Editing a nanobody against a cytoplasmic protein from Bacillota

The target is a cytoplasmic protein from Bacillota, or possibly one domain of it: MLAKFKDLREQKKAYKECVKRSKALPNDYREVYNIASRYMLNFSTNDSSVINLFPEMLDMFEMGAAEGRDVLEIVGNDVMAFCDGLLEDVSAQTWTGKMRAKMNESIHKKLGR

The starting nanobody, numbered sequentially rather than by an antibody scheme: QVQLVESGGGLVQAGGSLRLSCAASGRGIRRIVYGWFRQAPGKEREFVAAIRLGANFTYYADSVKGRFTISRDNAKNTVYLQMNSLKPEDTAVYYCAAGVYGLGALVRGESVYWGQGTQVTVSS

In silico complex, binder last:
Amino acid sequence: MLAKFKDLREQKKAYKECVKRSKALPNDYREVYNIASRYMLNFSTNDSSVINLFPEMLDMFEMGAAEGRDVLEIVGNDVMAFCDGLLEDVSAQTWTGKMRAKMNESIHKKLGR
Amino acid sequence: QVQLVESGGGLVQAGGSLRLSCAASGRGIRRIVYGWFRQAPGKEREFVAAIRLGANFTYYADSVKGRFTISRDNAKNTVYLQMNSLKPEDTAVYYCAAGVYGLGALVRGESVYWGQGTQVTVSS
């Protein structure tokens, strides 16, 4: 599990660092990163679990770019499916994951099982 | 705490193949980055290969590209290293690694859980 940032100042600093790294990417990689990160932010909560995935994506993009790989070789033709794969690792911390857990807990409580 | 158990090491002739396995278990075991390192006698532990689960991104040291393949088995929580066209220079203790942080940190050998290692010996 990725390390969490403890407060909003640390979260903002980490996000700004990711923006700086993304601007150093080749154009195609940067465009994909911007779209992917915006999509992933839709799932964020008060904690930094989703934002902690951004350095992961940048690691892959920077390594792929350094090897001359096409960005679509890394993310595939369905970029949102790629993002969903990353989000699955932190699903318990997203608002959708928390909602799903709460709804399942409520069902089990009502059924007594 | 993640526990990593390597297997599949042994003695093999140059040009041969081996498949290493790394079984991950323990509390909080859903690590998303795994890799292999190796350490030859008298040398520092060096990076071999990494995989980022979820995205299925793989990354290799130049010395093993085209010969080694890292992969995973989702059902068994196991990471593999397929080693083909082995050379005497590949002789080393191979260590499985699980990242506490991200792929970049793992590749640098930083903040990782280590397995106990498995010996691979390639004879000429």

All structures and binding outcomes here are computer predictions, not measurements.

Step 1. What happens when the binder's CDR2 takes the edit A55→K? Prediction: the edit is expected to hurt. A55 rests against M60 and F82 of the target, and with lysine there the model finds no reliable placement for the binder. A likely reason is that a charged side chain is costly to bury among nonpolar ones. The starting design remains the parent sequence, the one on which the next edit is made.

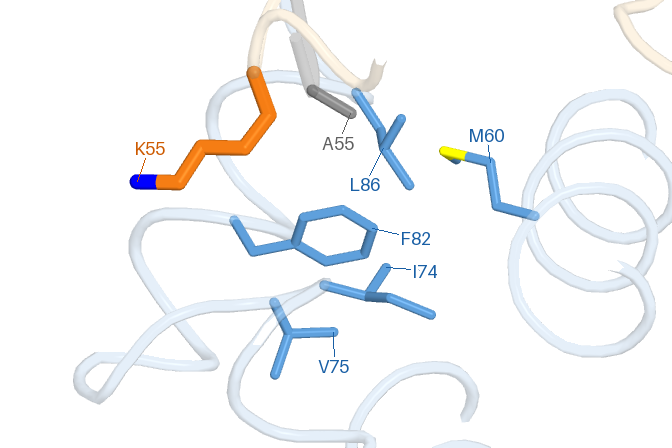
A55→K near target M60, I74, V75, F82 and L86, with the old side chain gray, the new one orange and target residues blue. Here and below, any dashes link polar atoms that lie close in one sampled model; the text follows the consensus of the predictions, so the two can differ.

Step 2. What does R30→Y do in CDR1? Prediction: affinity is about unchanged. The arginine only grazes target D89, and the tyrosine makes no lasting contact, so there seems to be little at stake. Binder F57 picks up a contact with target R69, to no evident benefit. The parent sequence keeps R30.

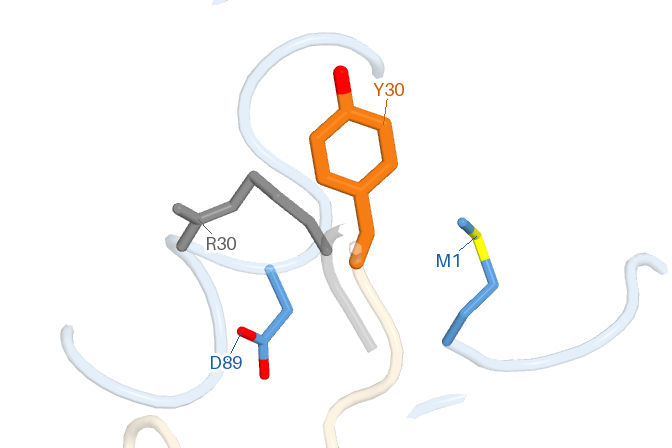
R30→Y with target M1 and D89.

Step 3. Suppose G54→S in CDR2 comes together with Y101→R in CDR3: what follows? Prediction: the pair is computed to be favorable. G54 merely brushes target G85, whereas serine, which brings a hydroxyl group, hydrogen bonds to target D89. Binder R52 also gains packing against target L86. Position 101 hardly reaches target E56 with either side chain. The new hydrogen bond is a plausible explanation, though this step cannot separate the edits. Both enter the parent sequence.

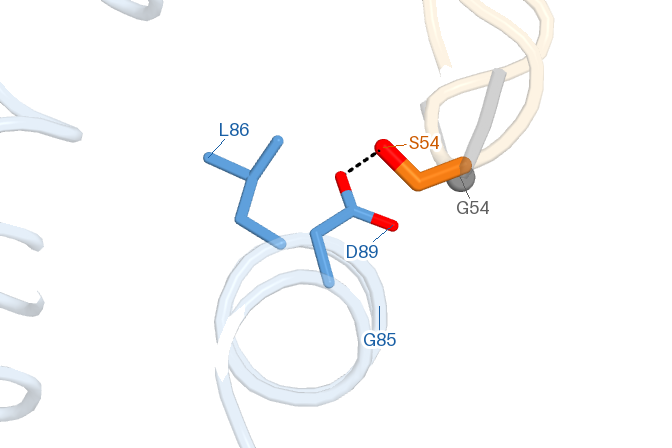
G54→S with target G85, L86 and D89.

Step 4. How does the complex respond to I32→E in CDR1 plus R101→H? Prediction: together they are expected to be harmless, but no help. I32 lies against target D89, and glutamate keeps that contact while bringing two negative charges close. Histidine, like arginine, only skims target E56. The contacts do not explain why the like charges carry no apparent cost. Neither edit is kept.

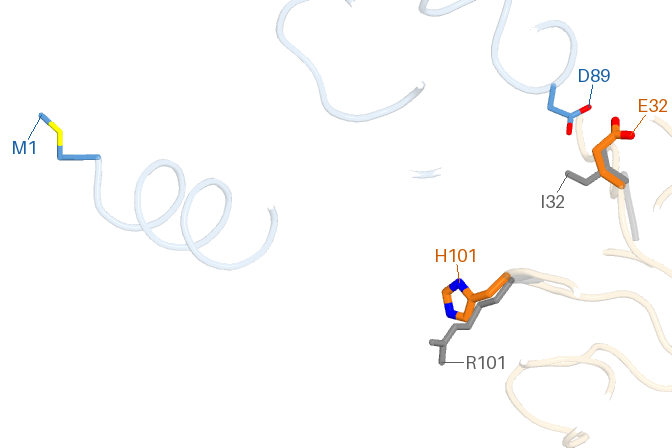
I32→E and R101→H with target M1 and D89.

Step 5. What about R101→A alone? Prediction: the edit is computed to be neutral. Both residues make only glancing contact with target E56. The arginine side chain thus appears dispensable, which suggests that the gain in step 3 comes from S54 or from removing the tyrosine. R101 stays in the parent sequence.

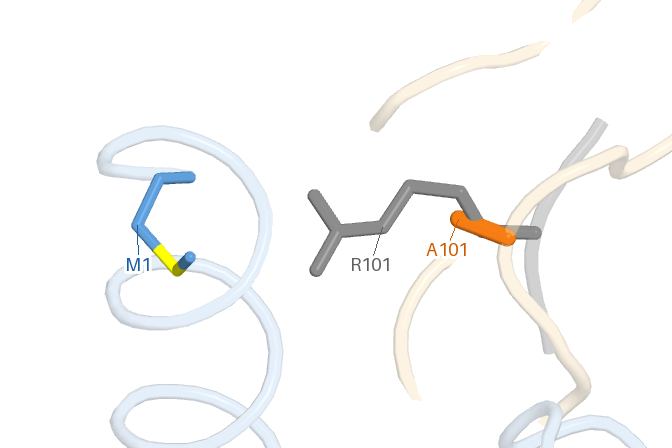
R101→A with target M1.

Step 6. What comes of pairing Y59→L in CDR2 with L103→N in CDR3? Prediction: affinity is far lower. In the parent sequence, Y59 lies against target M63 and E67, while L103 also touches M63 and makes a backbone hydrogen bond to target E56. The variant has no dependable bound arrangement. Losing an aromatic ring and turning a leucine polar may strip the nonpolar cover from M63, but either edit could be responsible. Both are dropped.

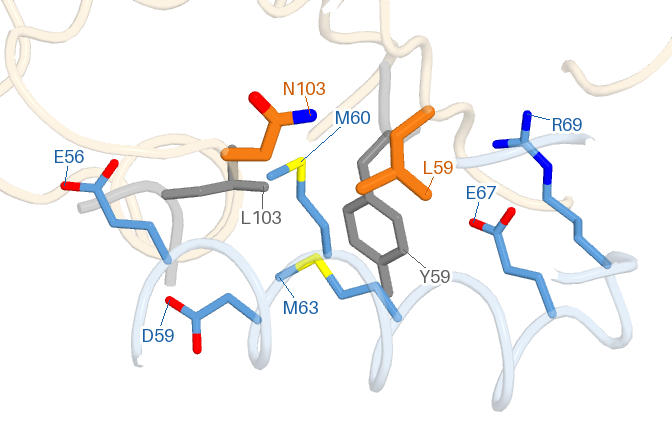
Y59→L and L103→N with target E56, D59, M60, M63, E67 and R69.

Step 7. What is the effect of F57→L, one hydrophobic residue for another in CDR2? Prediction: it is expected to destabilize the complex severely. The phenylalanine ring spans target M60, M63 and I74, and with leucine the binder can no longer be placed with confidence. Being hydrophobic is apparently not enough, and this patch may need a broad, flat ring. F57 is retained.

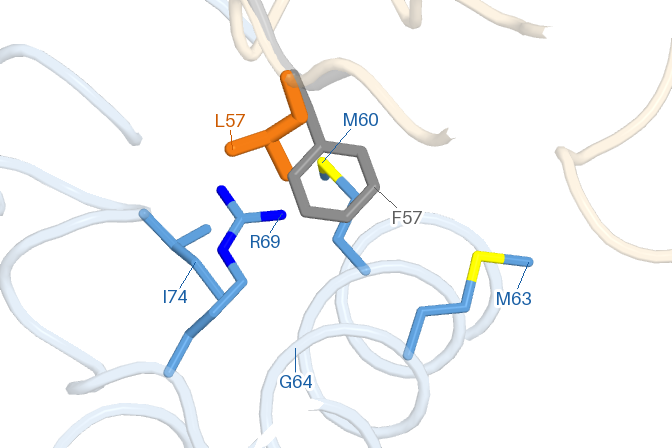
F57→L, laid onto the earlier design's pose, with target M60, M63, G64, R69 and I74.

Step 8. How does A55→W, a much larger side chain, fare? Prediction: affinity stays roughly level. Alanine touches target M60 and F82. Tryptophan keeps F82, gives up M60, reaches target V75 and A81, and hydrogen bonds to the backbone of target I74. There seems to be room for bulk, which points to charge as lysine's problem in step 1. The new contacts may simply offset the lost one, and the parent sequence keeps A55.

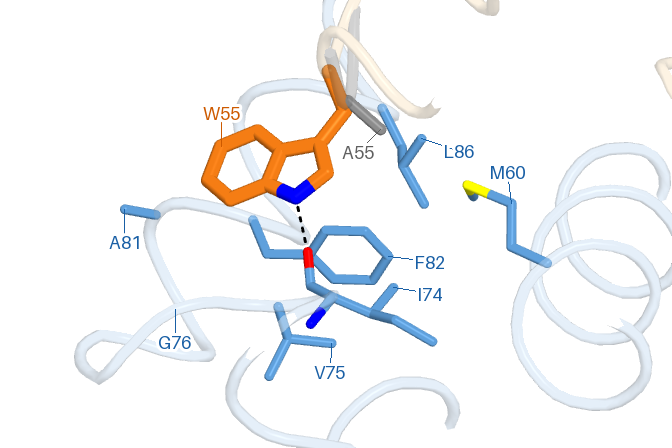
A55→W with target M60, I74, V75, A81 and F82.

Step 9. What if I32→L is combined with R52→N in CDR2? Prediction: the combination is computed to be strongly unfavorable. R52 forms salt bridges to target E56 and D89 and lies against target M60 and L86. The short, neutral asparagine scarcely reaches E56 and M60. Meanwhile, L32 loses isoleucine's contact with D89, and binder A55 comes away from target F82. The lost salt bridges are the likeliest cause, although R52→N is not tested alone. Neither edit goes forward.

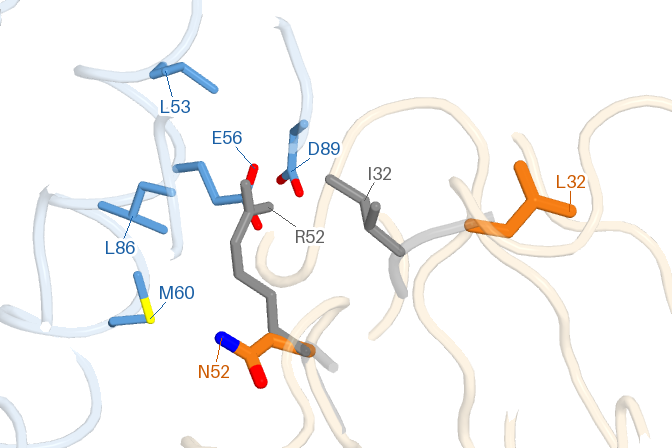
R52→N and I32→L with target L53, E56, M60, L86 and D89.

Step 10. What does L103→I, a swap between isomers, bring? Prediction: the edit is expected to help. Both side chains rest on target M63, and the backbone hydrogen bond to target E56 disappears, so the contacts alone do not account for the gain. Branching closer to the backbone may suit the loop's shape or its fit against the methionine. I103 joins the parent sequence.

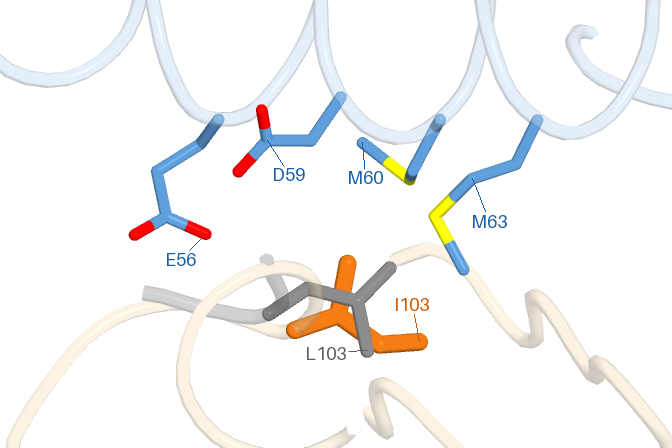
L103→I with target E56, D59, M60 and M63.

Step 11. Where do F57→Y and Y59→R together take the design? Prediction: they are expected to be very harmful. F57 covers target M60, M63 and I74, Y59 covers M63 and target E67, and after the edits no convincing complex emerges. One might expect arginine to pair with E67, but both edits add polarity around a largely nonpolar patch, which may be the trouble. Their shares cannot be separated, and the parent sequence is unchanged.

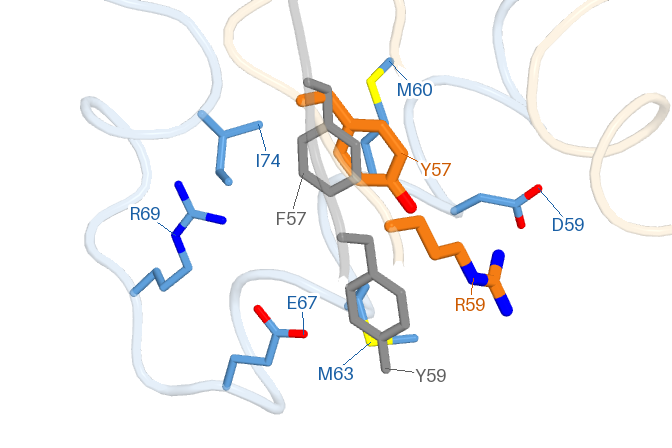
F57→Y and Y59→R with target D59, M60, M63, E67, R69 and I74.

Step 12. What happens when two CDR3 glycines take charges, G102→R and G104→E? Prediction: affinity is higher. G102 only grazes target E56, whereas R102 lies against target P55 and forms a salt bridge with target D59, despite the target's positive R21 nearby. G104 has a backbone hydrogen bond to D59, and E104 rests against that residue instead. Binder R101 now also packs against E56 and forms a salt bridge with it. Better pairing with these acidic residues plausibly outweighs the repulsions, though neither edit can be credited alone. Both are carried forward.

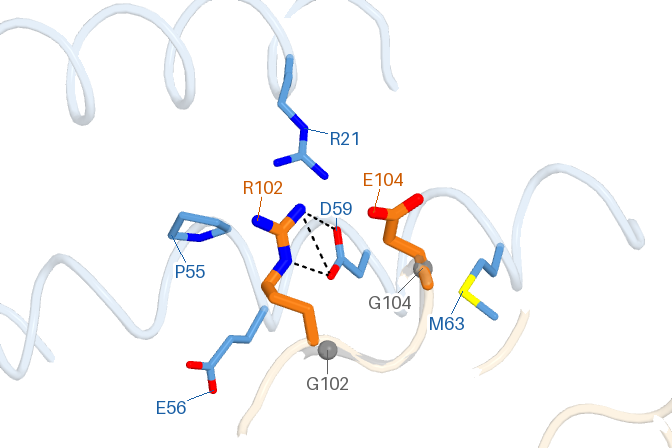
G102→R and G104→E with target R21, P55, E56, D59 and M63.

Step 13. Back in CDR2, what does A55→V do? Prediction: it is expected to stabilize the complex. Valine keeps alanine's contacts with target M60 and F82 and adds target G85 and L86. It seems to fill this nonpolar site more fully, without lysine's charge and without leaving M60 as tryptophan does. V55 becomes part of the parent sequence.

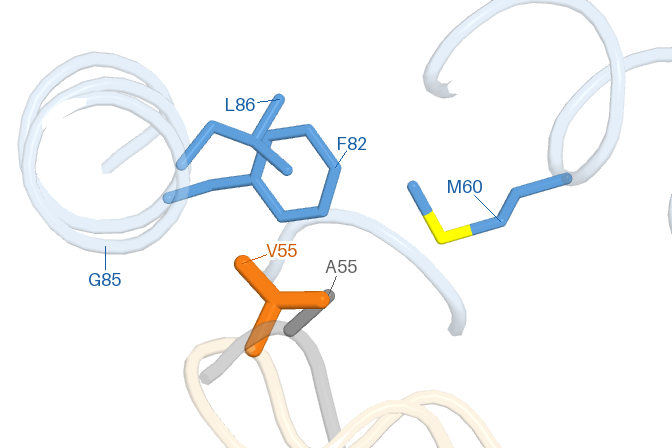
A55→V with target M60, F82, G85 and L86.

Step 14. How does F57→I compare with the parent sequence? Prediction: affinity is much lower. With the ring gone from target M60, M63 and I74, the model cannot settle on a binding position. Isoleucine thus behaves like leucine in step 7, strengthening the inference that an aliphatic side chain cannot replace the ring here. The edit is discarded.

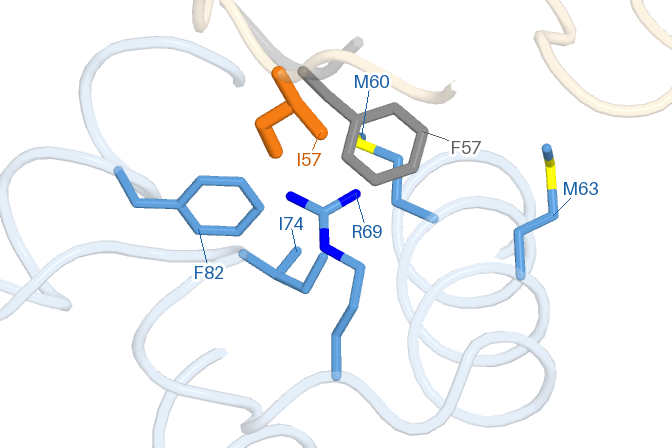
F57→I with target M60, M63, R69, I74 and F82.

Step 15. With CDR3 as it now stands, what is the result of R101→S? Prediction: the edit is computed to make little difference. Serine gives up the salt bridge and packing with target E56, leaving only a faint contact. Elsewhere, binder R52 gains packing against target L86, and binder R102 against target D59. These may compensate, or the bridge may be worth little, as exposed ones often are. The parent sequence keeps R101.

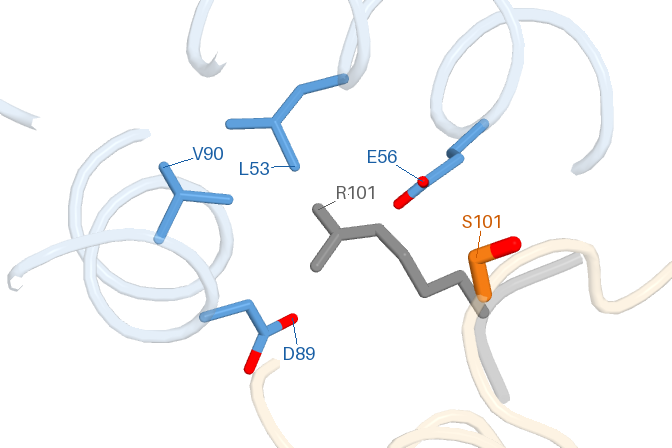
R101→S with target L53, E56, D89 and V90.

Step 16. What do F57→P and R101→D do together? Prediction: they are expected to hurt badly. The edits remove both the ring that covers target M60, M63 and I74 and the arginine paired with target E56, and no trustworthy placement remains. Earlier steps make F57→P the stronger suspect, since proline lacks an aromatic ring and constrains the backbone. Aspartate could also repel E56, however. Neither is adopted.

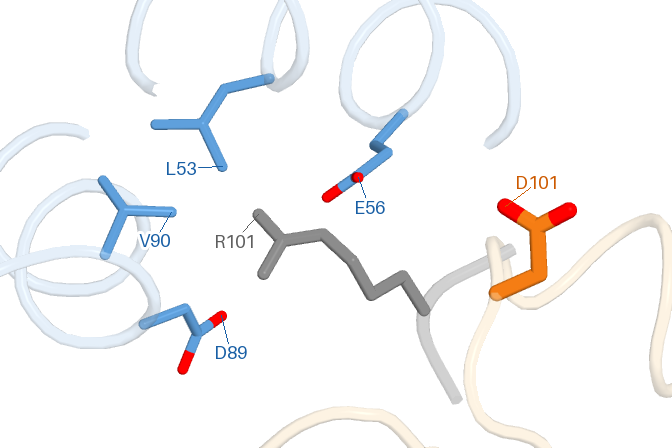
R101→D, laid onto the earlier design's pose, with target L53, E56, D89 and V90.

The best design carries G54→S, A55→V, Y101→R, G102→R, L103→I and G104→E. Its interface is modelled with confidence, and its predicted affinity is far higher than that of the starting design.

Its sequence is: QVQLVESGGGLVQAGGSLRLSCAASGRGIRRIVYGWFRQAPGKEREFVAAIRLSVNFTYYADSVKGRFTISRDNAKNTVYLQMNSLKPEDTAVYYCAAGVRRIEALVRGESVYWGQGTQVTVSS

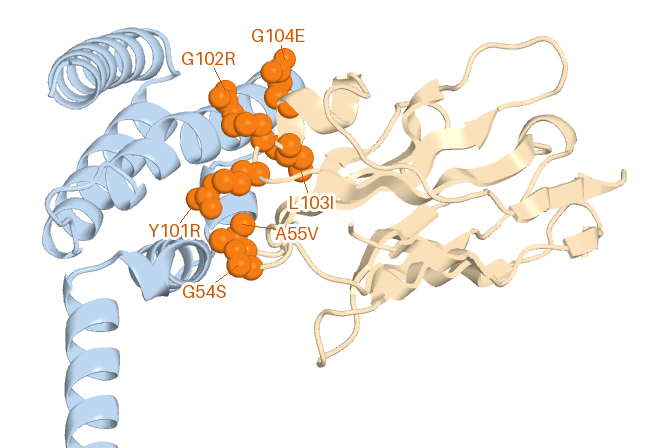
The whole final complex, with the target pale blue, the binder pale orange and the side chains that differ from the start as orange spheres.

What, then, does this target want from a binder? The predictions favor nonpolar cover for its helical patch of M60, M63, I74, F82 and L86, supplied mostly by CDR2. On the binder, that means phenylalanine at 57, a compact hydrophobic residue such as valine at 55, and isoleucine at 103. Y59 also appears worth keeping, although it is only ever changed alongside another residue.

Around that patch, the predictions favor partners for the target's acidic side chains. Binder R52 bridges target E56 and D89, binder S54 hydrogen bonds to D89, and binder R102, introduced with E104, pairs with target D59. The support for each comes from paired edits. In the final model, framework K65 and K76 also pair with target E67 and E88, respectively, but no step tests them. Binder positions 30 and 101 appear more forgiving, even though both end up in salt bridges.

The predictions argue against leucine or isoleucine at binder position 57 and against lysine at 55. They also disfavor combinations that remove R52 or put more polar side chains around target M63.